Designing a nanobody against a bacterial thioesterase

The surface covered by this nanobody was a stretch of beta strands and adjoining loops on a bacterial thioesterase, where charged side chains lay among hydrophobic ones. All structures and binding outcomes described here came from prediction, and none was measured.

Target sequence: MFNSKVTIKSLNKLRNNMVGHVGIEFLEVSEGFIKASMPVDERTTQPFGLLHGGASVVLAETLCSVGALLHIDQEDQVAVGQEINANHIKSVKNGLVYGEAKAIHMGKKTHVWETRIVDEENQLICISRMTVAIITKKK

Starting nanobody: QVQLVESGGGLVQPRGSLRLSCAASGFTGIPDAMSWYRQAPGKEREMVSTISGSGSYTNYSDSVKGRFTISRDNAKNTVYLHMNSLKPEDTAVYYCNARYGRDTPWGQGTQVTVSS

In silico complex, binder last:
Amino acid sequence: MFNSKVTIKSLNKLRNNMVGHVGIEFLEVSEGFIKASMPVDERTTQPFGLLHGGASVVLAETLCSVGALLHIDQEDQVAVGQEINANHIKSVKNGLVYGEAKAIHMGKKTHVWETRIVDEENQLICISRMTVAIITKKK
Amino acid sequence: QVQLVESGGGLVQPRGSLRLSCAASGFTGIPDAMSWYRQAPGKEREMVSTISGSGSYTNYSDSVKGRFTISRDNAKNTVYLHMNSLKPEDTAVYYCNARYGRDTPWGQGTQVTVSS
């Protein structure tokens, strides 16, 4: 059940944490879809000056976790990351990268989301899949 | 029908300054990012500067760092390029580009000429 009242402005208030520290900015959200950008700079690069693969995973984790959260009954449920995998395809040394996460499966107990991350030329740099556990809160 | 319109180009002396503007219209919301590119005669188009949708991230090519500043006015949906300490090698047509979903519309360009 997608929360259609969520706005990009409200999502971007969630950045007083790691999300904001690495410069992630939400750009679009809709049913089964969420998009954000992340800079490639000193916050997100590895020692040789390329985008750290772990930073891409932070972007993917963030998109999938928020995406799942927006599709559950938040009064009664929470979304918790269970597993994430990623294949890093292309290096990036500067600019912005863009992640788009799409729901593959939204079940009662699990979600599966896929994230594609591209550079400014729309070249694929990372493909990721995440399983999100949907846990019922205790009453 | 999204449109980008550049303005502010012209002839300027070396070490002079100019401000370019890129007015965006027809967008539903704020573009993901907006950029300035330039193309000098006989050369490939190159990135000059990029600003993110919120303005929280800016990036500059090495050739313009410290001299150029990108900024935005979200109320006017306009992006600016403040060019200081201009050099003859900055002579080019300057293009505004926006990333709007998978669309990357371009403006028609504005000429900047730096000569004595």

Residues are numbered sequentially along each chain, without an antibody numbering scheme. In the starting model, the binder's Asp32, in CDR1, lay against target Leu27 and formed a salt bridge with target Lys35. From CDR2, Ser54 hydrogen-bonded to target Glu25, and Tyr57 rested on target Pro39, Gly95 and Leu96. From CDR3, Arg99 lay on target Tyr98 and hydrogen-bonded to the target's Asn122 and Glu120 backbone.

Each candidate carried mutations in the binder and was compared with the template, meaning the best design up to that point.

1. With leucine in place of Asn59, in CDR2, predicted binding deteriorated versus the template. The asparagine had only grazed target Asn94 and Gly95, and the candidate could not be placed reliably. A greasy side chain may have suited that polar edge poorly, though such faint contacts explained little.

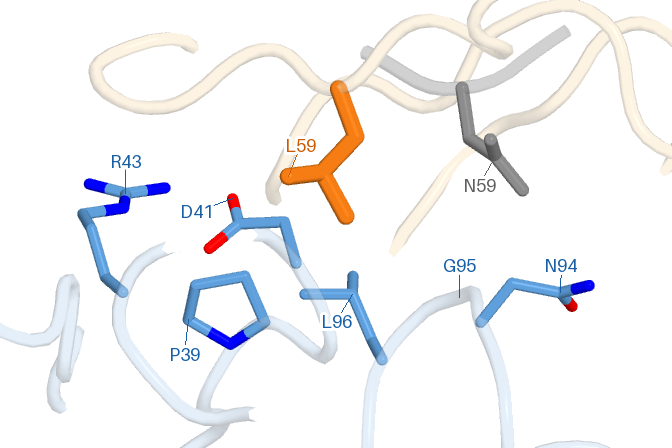
Leucine in place of Asn59 near target Asn94 and Gly95, with the old side chain gray, the new one orange and target residues blue. Each close-up shows one of several predicted models, with close polar atoms joined by dashes; the description keeps to bonds found in a majority of the models.

2. For histidine in place of Ser56 (CDR2) and tyrosine in place of Arg102 (CDR3), the model expected binding to fall. Ser56 had brushed target Glu25, while Arg102 had sat near the like-charged target Lys102. Removing that possible repulsion was not enough in this pairing, which yielded no dependable pose.

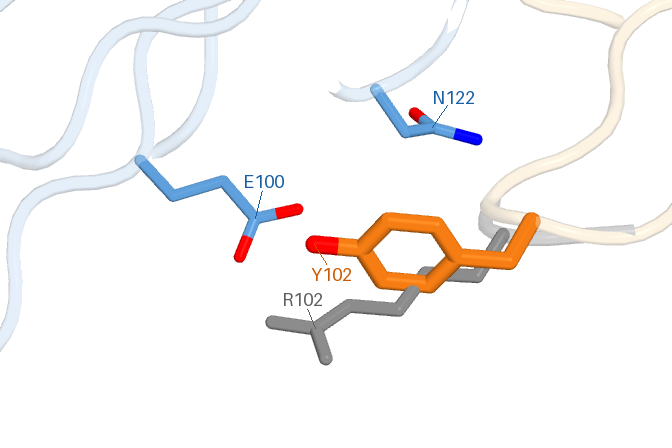
Tyrosine in place of Arg102, with target Glu100 and Asn122.

3. Isoleucine in place of Ser52 (CDR2), with lysine in place of Arg99, looked like a large downgrade in computed binding. Ser52 had lightly touched target Glu25 and Leu96, and the new arrangement was uncertain. Lysine keeps arginine's charge but lacks its flat, branched hydrogen-bonding group, which may have mattered at target Glu120 and Asn122. The isoleucine could equally have been responsible.

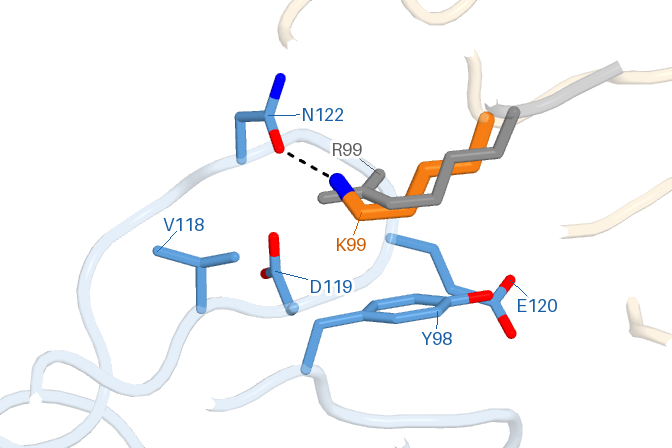
Lysine in place of Arg99, with target Tyr98, Glu120 and Asn122.

4. The candidate with valine in place of Asp32 and arginine in place of Ser54 was predicted to be much the weaker binder, and it found no settled position. Valine could not keep the salt bridge to target Lys35, and arginine removed the hydroxyl that had bonded to target Glu25. The two effects could not be separated.

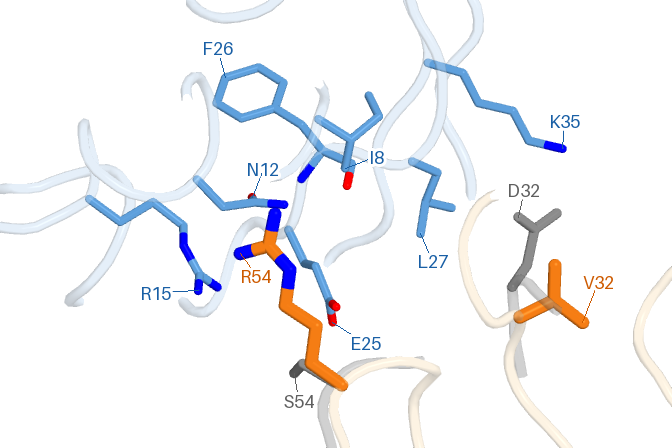
Valine in place of Asp32 and arginine in place of Ser54, laid onto the earlier pose with target Arg15, Glu25, Leu27 and Lys35.

5. Glycine in place of Asp32, together with arginine in place of Tyr57, was very harmful to modelled binding. Glycine left no side chain for target Leu27 or Lys35, while arginine brought a charge to where the ring had covered target Pro39 and Leu96. Either change might explain why the docking became unreliable.

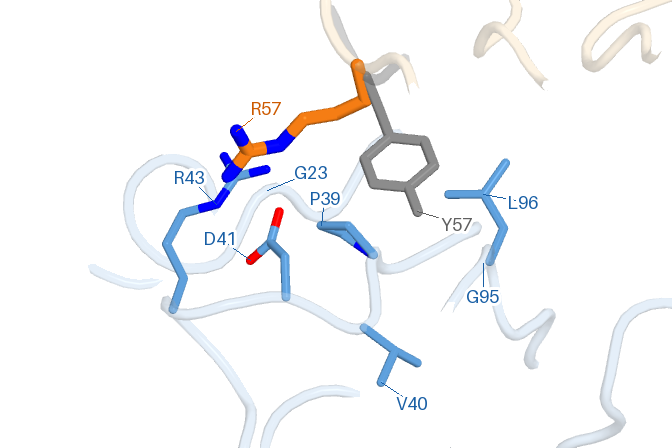
Arginine in place of Tyr57, laid onto the earlier pose with target Pro39, Arg43, Gly95 and Leu96.

6. Valine in place of Tyr57 neither helped nor hurt predicted binding appreciably, and the template was kept. Valine touched target Gly23 and Pro39 but gave up tyrosine's contact with Leu96 and its hydrogen bond to the Gly95 backbone. New contacts may have compensated: binder Met47 met target Asn94, binder Thr50 met target Leu96, and binder Asn59 bonded to the backbone of target Val40.

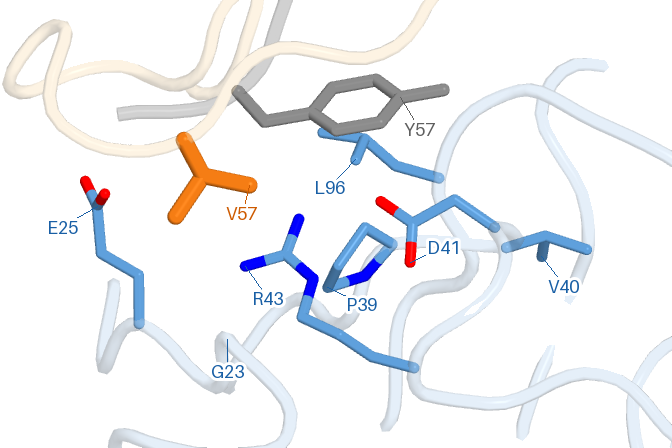
Valine in place of Tyr57, with target Gly23, Pro39, Val40 and Leu96.

7. With glycine in place of Ala33 (CDR1) and leucine in place of Thr104 (CDR3), computed binding deteriorated sharply and no trustworthy pose emerged. Ala33 had only skimmed target Leu96 and Tyr98, and Thr104 had made no lasting contact. The contacts did not account for the loss, although a change in loop shape might have.

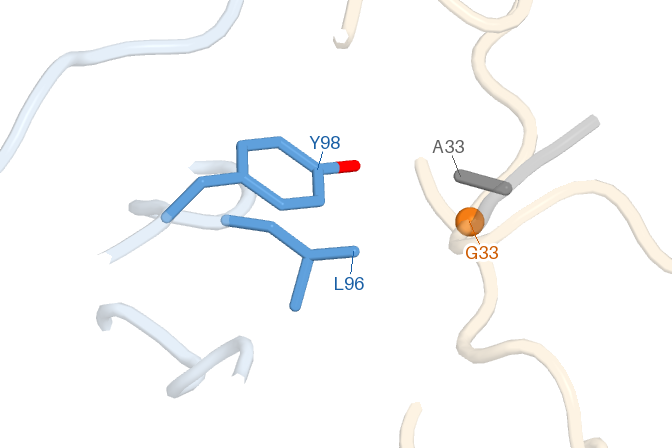
Glycine in place of Ala33, with target Leu96 and Tyr98.

8. For leucine in place of Gly53 (CDR2) and arginine in place of Gly101 (CDR3), the model expected binding to rise greatly, and this candidate became the template. Gly53 had scarcely reached target Glu25, whereas leucine settled against target Leu27, plausibly burying hydrophobic surface. Gly101 had grazed target Lys35, and its replacement held no steady contact. The leucine offered the more visible explanation, but neither mutation was tested alone.

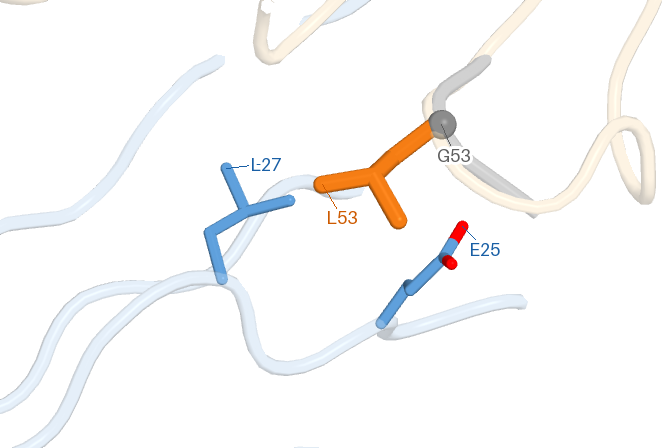
Leucine in place of Gly53, with target Glu25 and Leu27.

9. Leucine in place of Tyr57 looked like a severe downgrade in predicted binding, leaving the binder's position unresolved. The tyrosine had covered target Pro39, Gly95 and Leu96 and bonded to the Gly95 backbone. Because valine had been tolerated on the earlier template, loss of the ring was an incomplete explanation; side-chain shape or the changed template may have mattered.

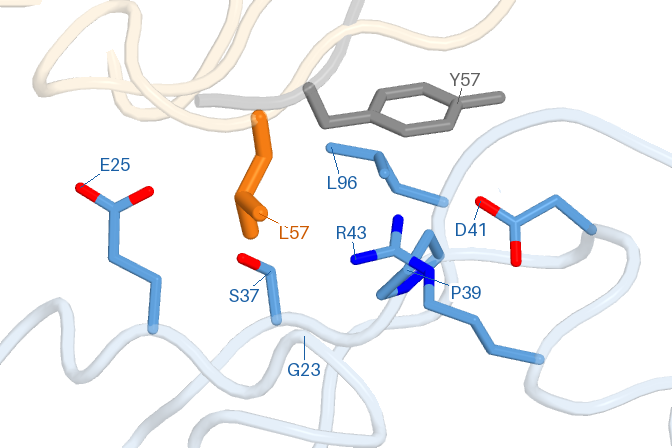
Leucine in place of Tyr57, with target Gly23, Pro39 and Leu96.

10. The candidate with phenylalanine in place of Tyr57 and lysine in place of Arg99 was modelled as a far weaker binder, with no credible placement. Phenylalanine kept the ring but lacked the hydroxyl for target Gly95, and lysine again altered the group facing target Glu120 and Asn122. Both mutations were conservative, yet the pair was poorly tolerated.

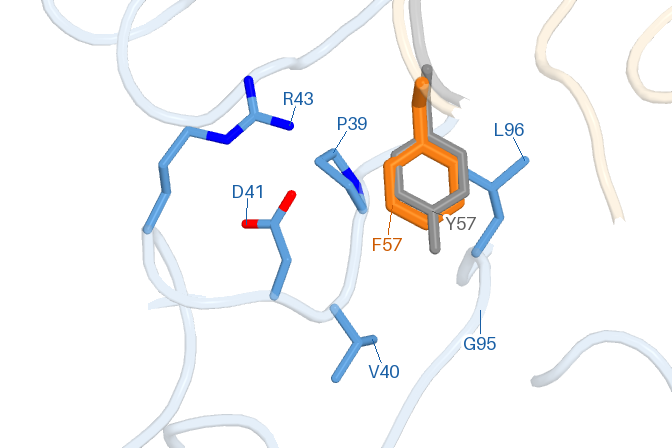
Phenylalanine in place of Tyr57, with target Pro39, Gly95 and Leu96.

11. Serine in place of Thr50 (CDR2), with glutamine in place of Arg99, did great harm to computed binding, and the pose was uncertain. Thr50 had made only glancing contact with target Leu96 and Glu120. Glutamine, shorter than arginine and neutral, may have failed to span target Tyr98, Glu120 and Asn122, though its effect was not isolated.

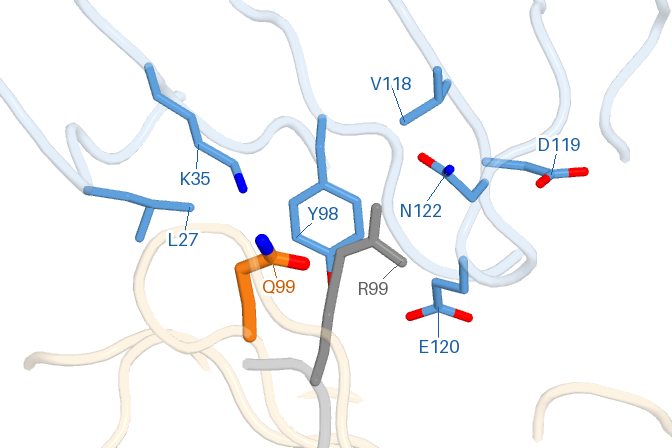
Glutamine in place of Arg99, with target Tyr98, Glu120 and Asn122.

12. Methionine in place of Ser54 helped predicted binding and was carried into the template. It gave up serine's side-chain hydrogen bond to target Glu25 but kept the backbone one, and its long, flexible chain lay against Glu25 and the target's helical Asn12. Binder Ser52, Leu53 and Ser56 gained hydrogen bonds to Glu25, while binder Tyr57 lost its bond to target Gly95. The gain probably reflected added packing and a closer fit of CDR2 around the glutamate.

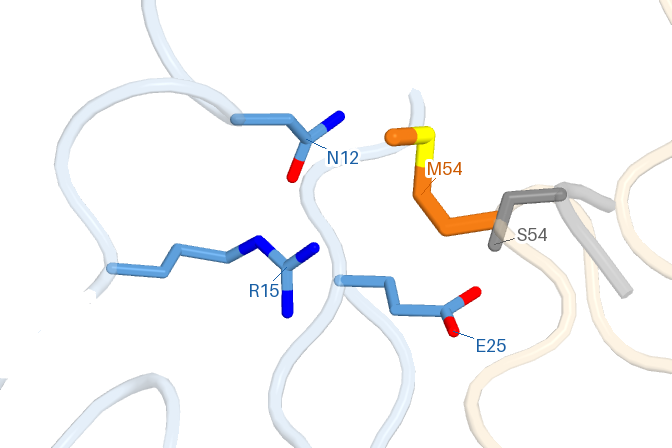
Methionine in place of Ser54, with target Asn12, Arg15 and Glu25.

13. With tryptophan in place of Asp32 and phenylalanine in place of Leu53, modelled binding improved, and both mutations entered the template. Tryptophan kept the contacts with target Leu27 and Tyr98 and lay against Lys35, with which aspartate had formed a salt bridge. Phenylalanine retained the contact with target Leu27 and the backbone bond to Glu25, and also reached Ile8. Broader hydrophobic coverage apparently outweighed the loss of that salt bridge and of another between binder Arg102 and target Glu100. Neither ring could be credited alone.

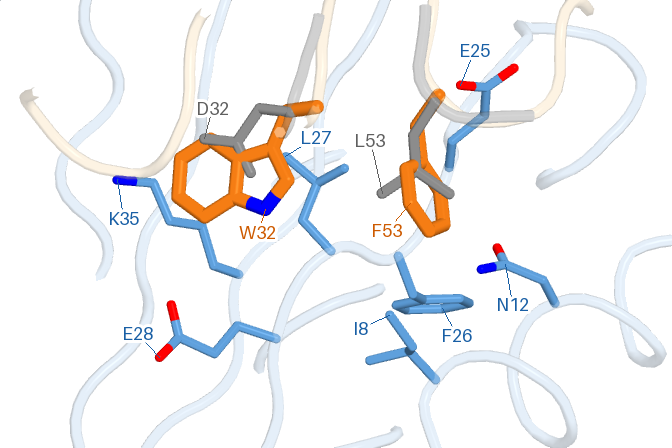
Tryptophan in place of Asp32 and phenylalanine in place of Leu53, with target Ile8, Glu25, Leu27 and Lys35.

14. For valine in place of Ala33 and glycine in place of Ser52, the model expected binding to fall steeply. Valine, like alanine, only skimmed target Leu96 and Tyr98. Glycine lost serine's hydrogen bond to target Glu25 and its contact with Leu96, the likelier cause, although the valine could have contributed.

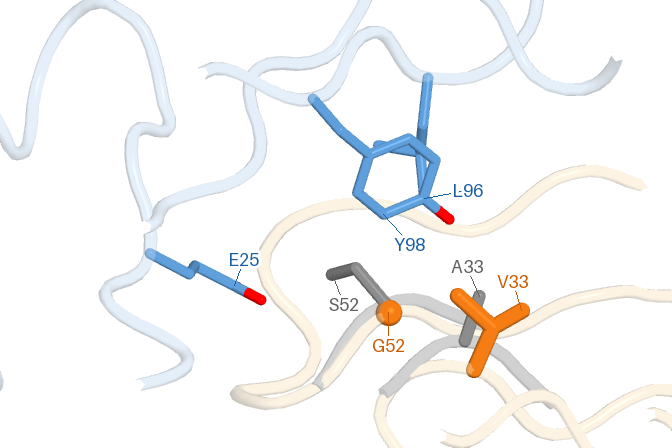
Valine in place of Ala33 and glycine in place of Ser52, with target Glu25, Leu96 and Tyr98.

15. Arginine in place of Gly55 (CDR2), with phenylalanine in place of Arg99, looked like a major downgrade in predicted binding and gave no reliable complex. Gly55 had bonded to target Glu25 through its backbone, and any side chain might have disturbed that geometry. Phenylalanine could not reproduce arginine's hydrogen bonds to target Glu120 and Asn122.

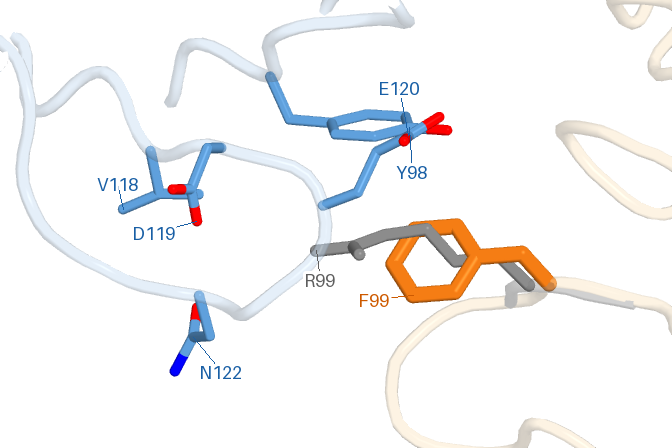
Phenylalanine in place of Arg99, with target Tyr98, Glu120 and Asn122.

16. The candidate with tyrosine in place of Arg101 was computed to be the weaker binder. In the current template, Arg101 formed a salt bridge with target Glu28, which tyrosine merely brushed. Binder Arg99 gained packing against target Glu120, but this apparently did not make up for the lost charge pair.

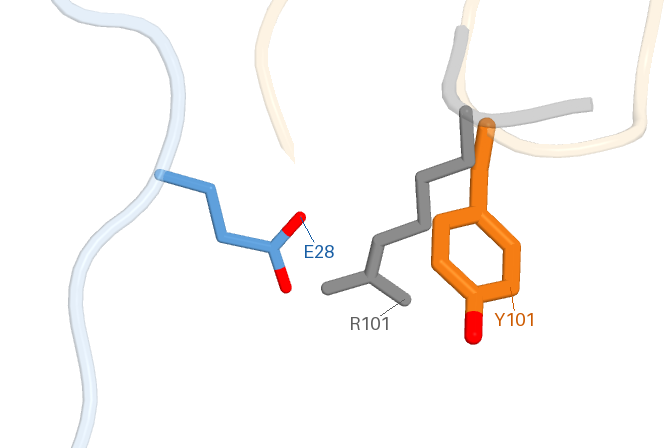
Tyrosine in place of Arg101, with target Glu28.

17. Serine in place of Met54, with tryptophan in place of Arg99, was highly damaging to predicted binding, and the model could not settle on a pose. Serine undid an earlier gain, removing the chain that had lain along target Asn12, Arg15 and Glu25. The bulky tryptophan was also unlikely to match arginine's bonds to target Glu120 and Asn122.

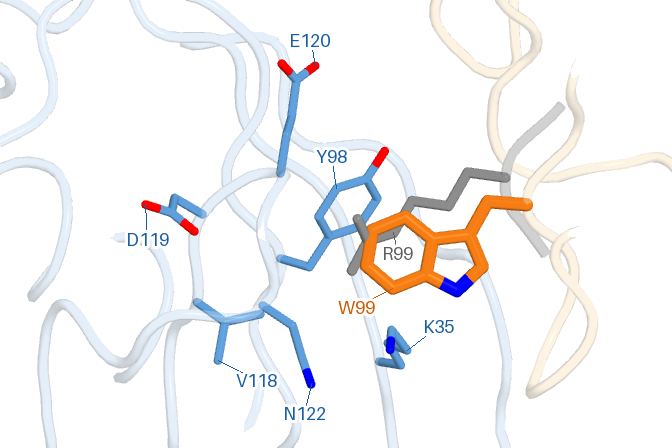
Tryptophan in place of Arg99, with target Tyr98, Glu120 and Asn122.

18. Isoleucine in place of Gly55, with tyrosine in place of Ser56, badly hurt modelled binding and left the placement in doubt. Both original residues had hydrogen-bonded to target Glu25, and the Ser56 backbone had also bonded to target Arg43. Large side chains may have crowded or reshaped this closely fitted part of CDR2.

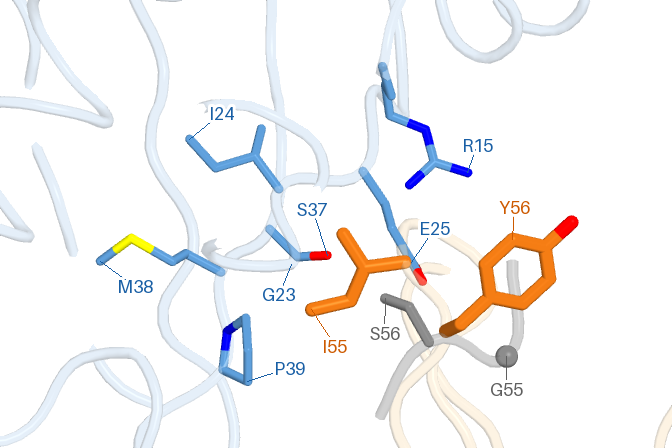
Isoleucine in place of Gly55 and tyrosine in place of Ser56, laid onto the earlier pose with target Arg15, Gly23 and Glu25.

The best design was candidate 13, which carried tryptophan in place of Asp32, phenylalanine in place of Gly53, methionine in place of Ser54 and arginine in place of Gly101. It was predicted to bind far better than the starting nanobody, and its interface was modelled with confidence.

Final nanobody: QVQLVESGGGLVQPRGSLRLSCAASGFTGIPWAMSWYRQAPGKEREMVSTISFMGSYTNYSDSVKGRFTISRDNAKNTVYLHMNSLKPEDTAVYYCNARYRRDTPWGQGTQVTVSS

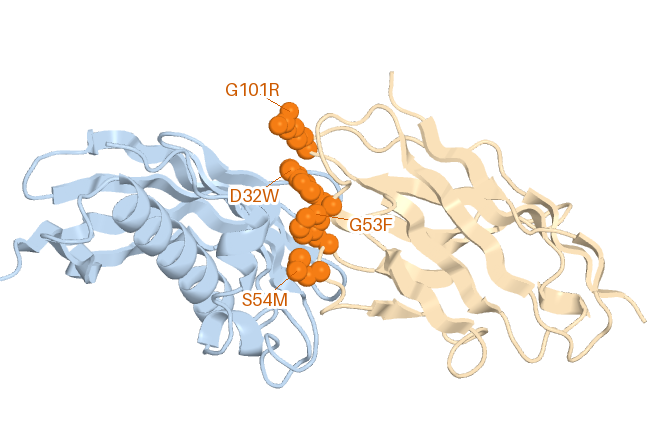
The whole final complex, with the target pale blue, the binder pale orange and the side chains that differ from the start as orange spheres.

The predictions favored a binder that surrounded target Glu25 with hydrogen bonds from CDR2, using the backbone of residues 53 to 56 and the hydroxyls of Ser52 and Ser56. Around that polar center they favored large, mostly hydrophobic side chains: Trp32 over target Leu27, Lys35 and Tyr98, Phe53 against target Ile8 and Leu27, and Met54 along target Asn12 and Arg15. Binder Tyr57 covered target Pro39, Gly95 and Leu96; valine there was tolerated on the starting design, whereas leucine on a later template was not.

In CDR3, the predictions favored Arg101 opposite target Glu28, and Arg99 across target Tyr98, Glu120 and Asn122. They argued against trading the charge at binder position 101 for a ring, or placing leucine at 59. Every candidate that replaced Arg99, altered Ala33 or Ser52, or enlarged Gly55 or Ser56 also fared worse. Those mutations always came in pairs, so the predictions favored leaving these binder residues alone without showing that each was essential.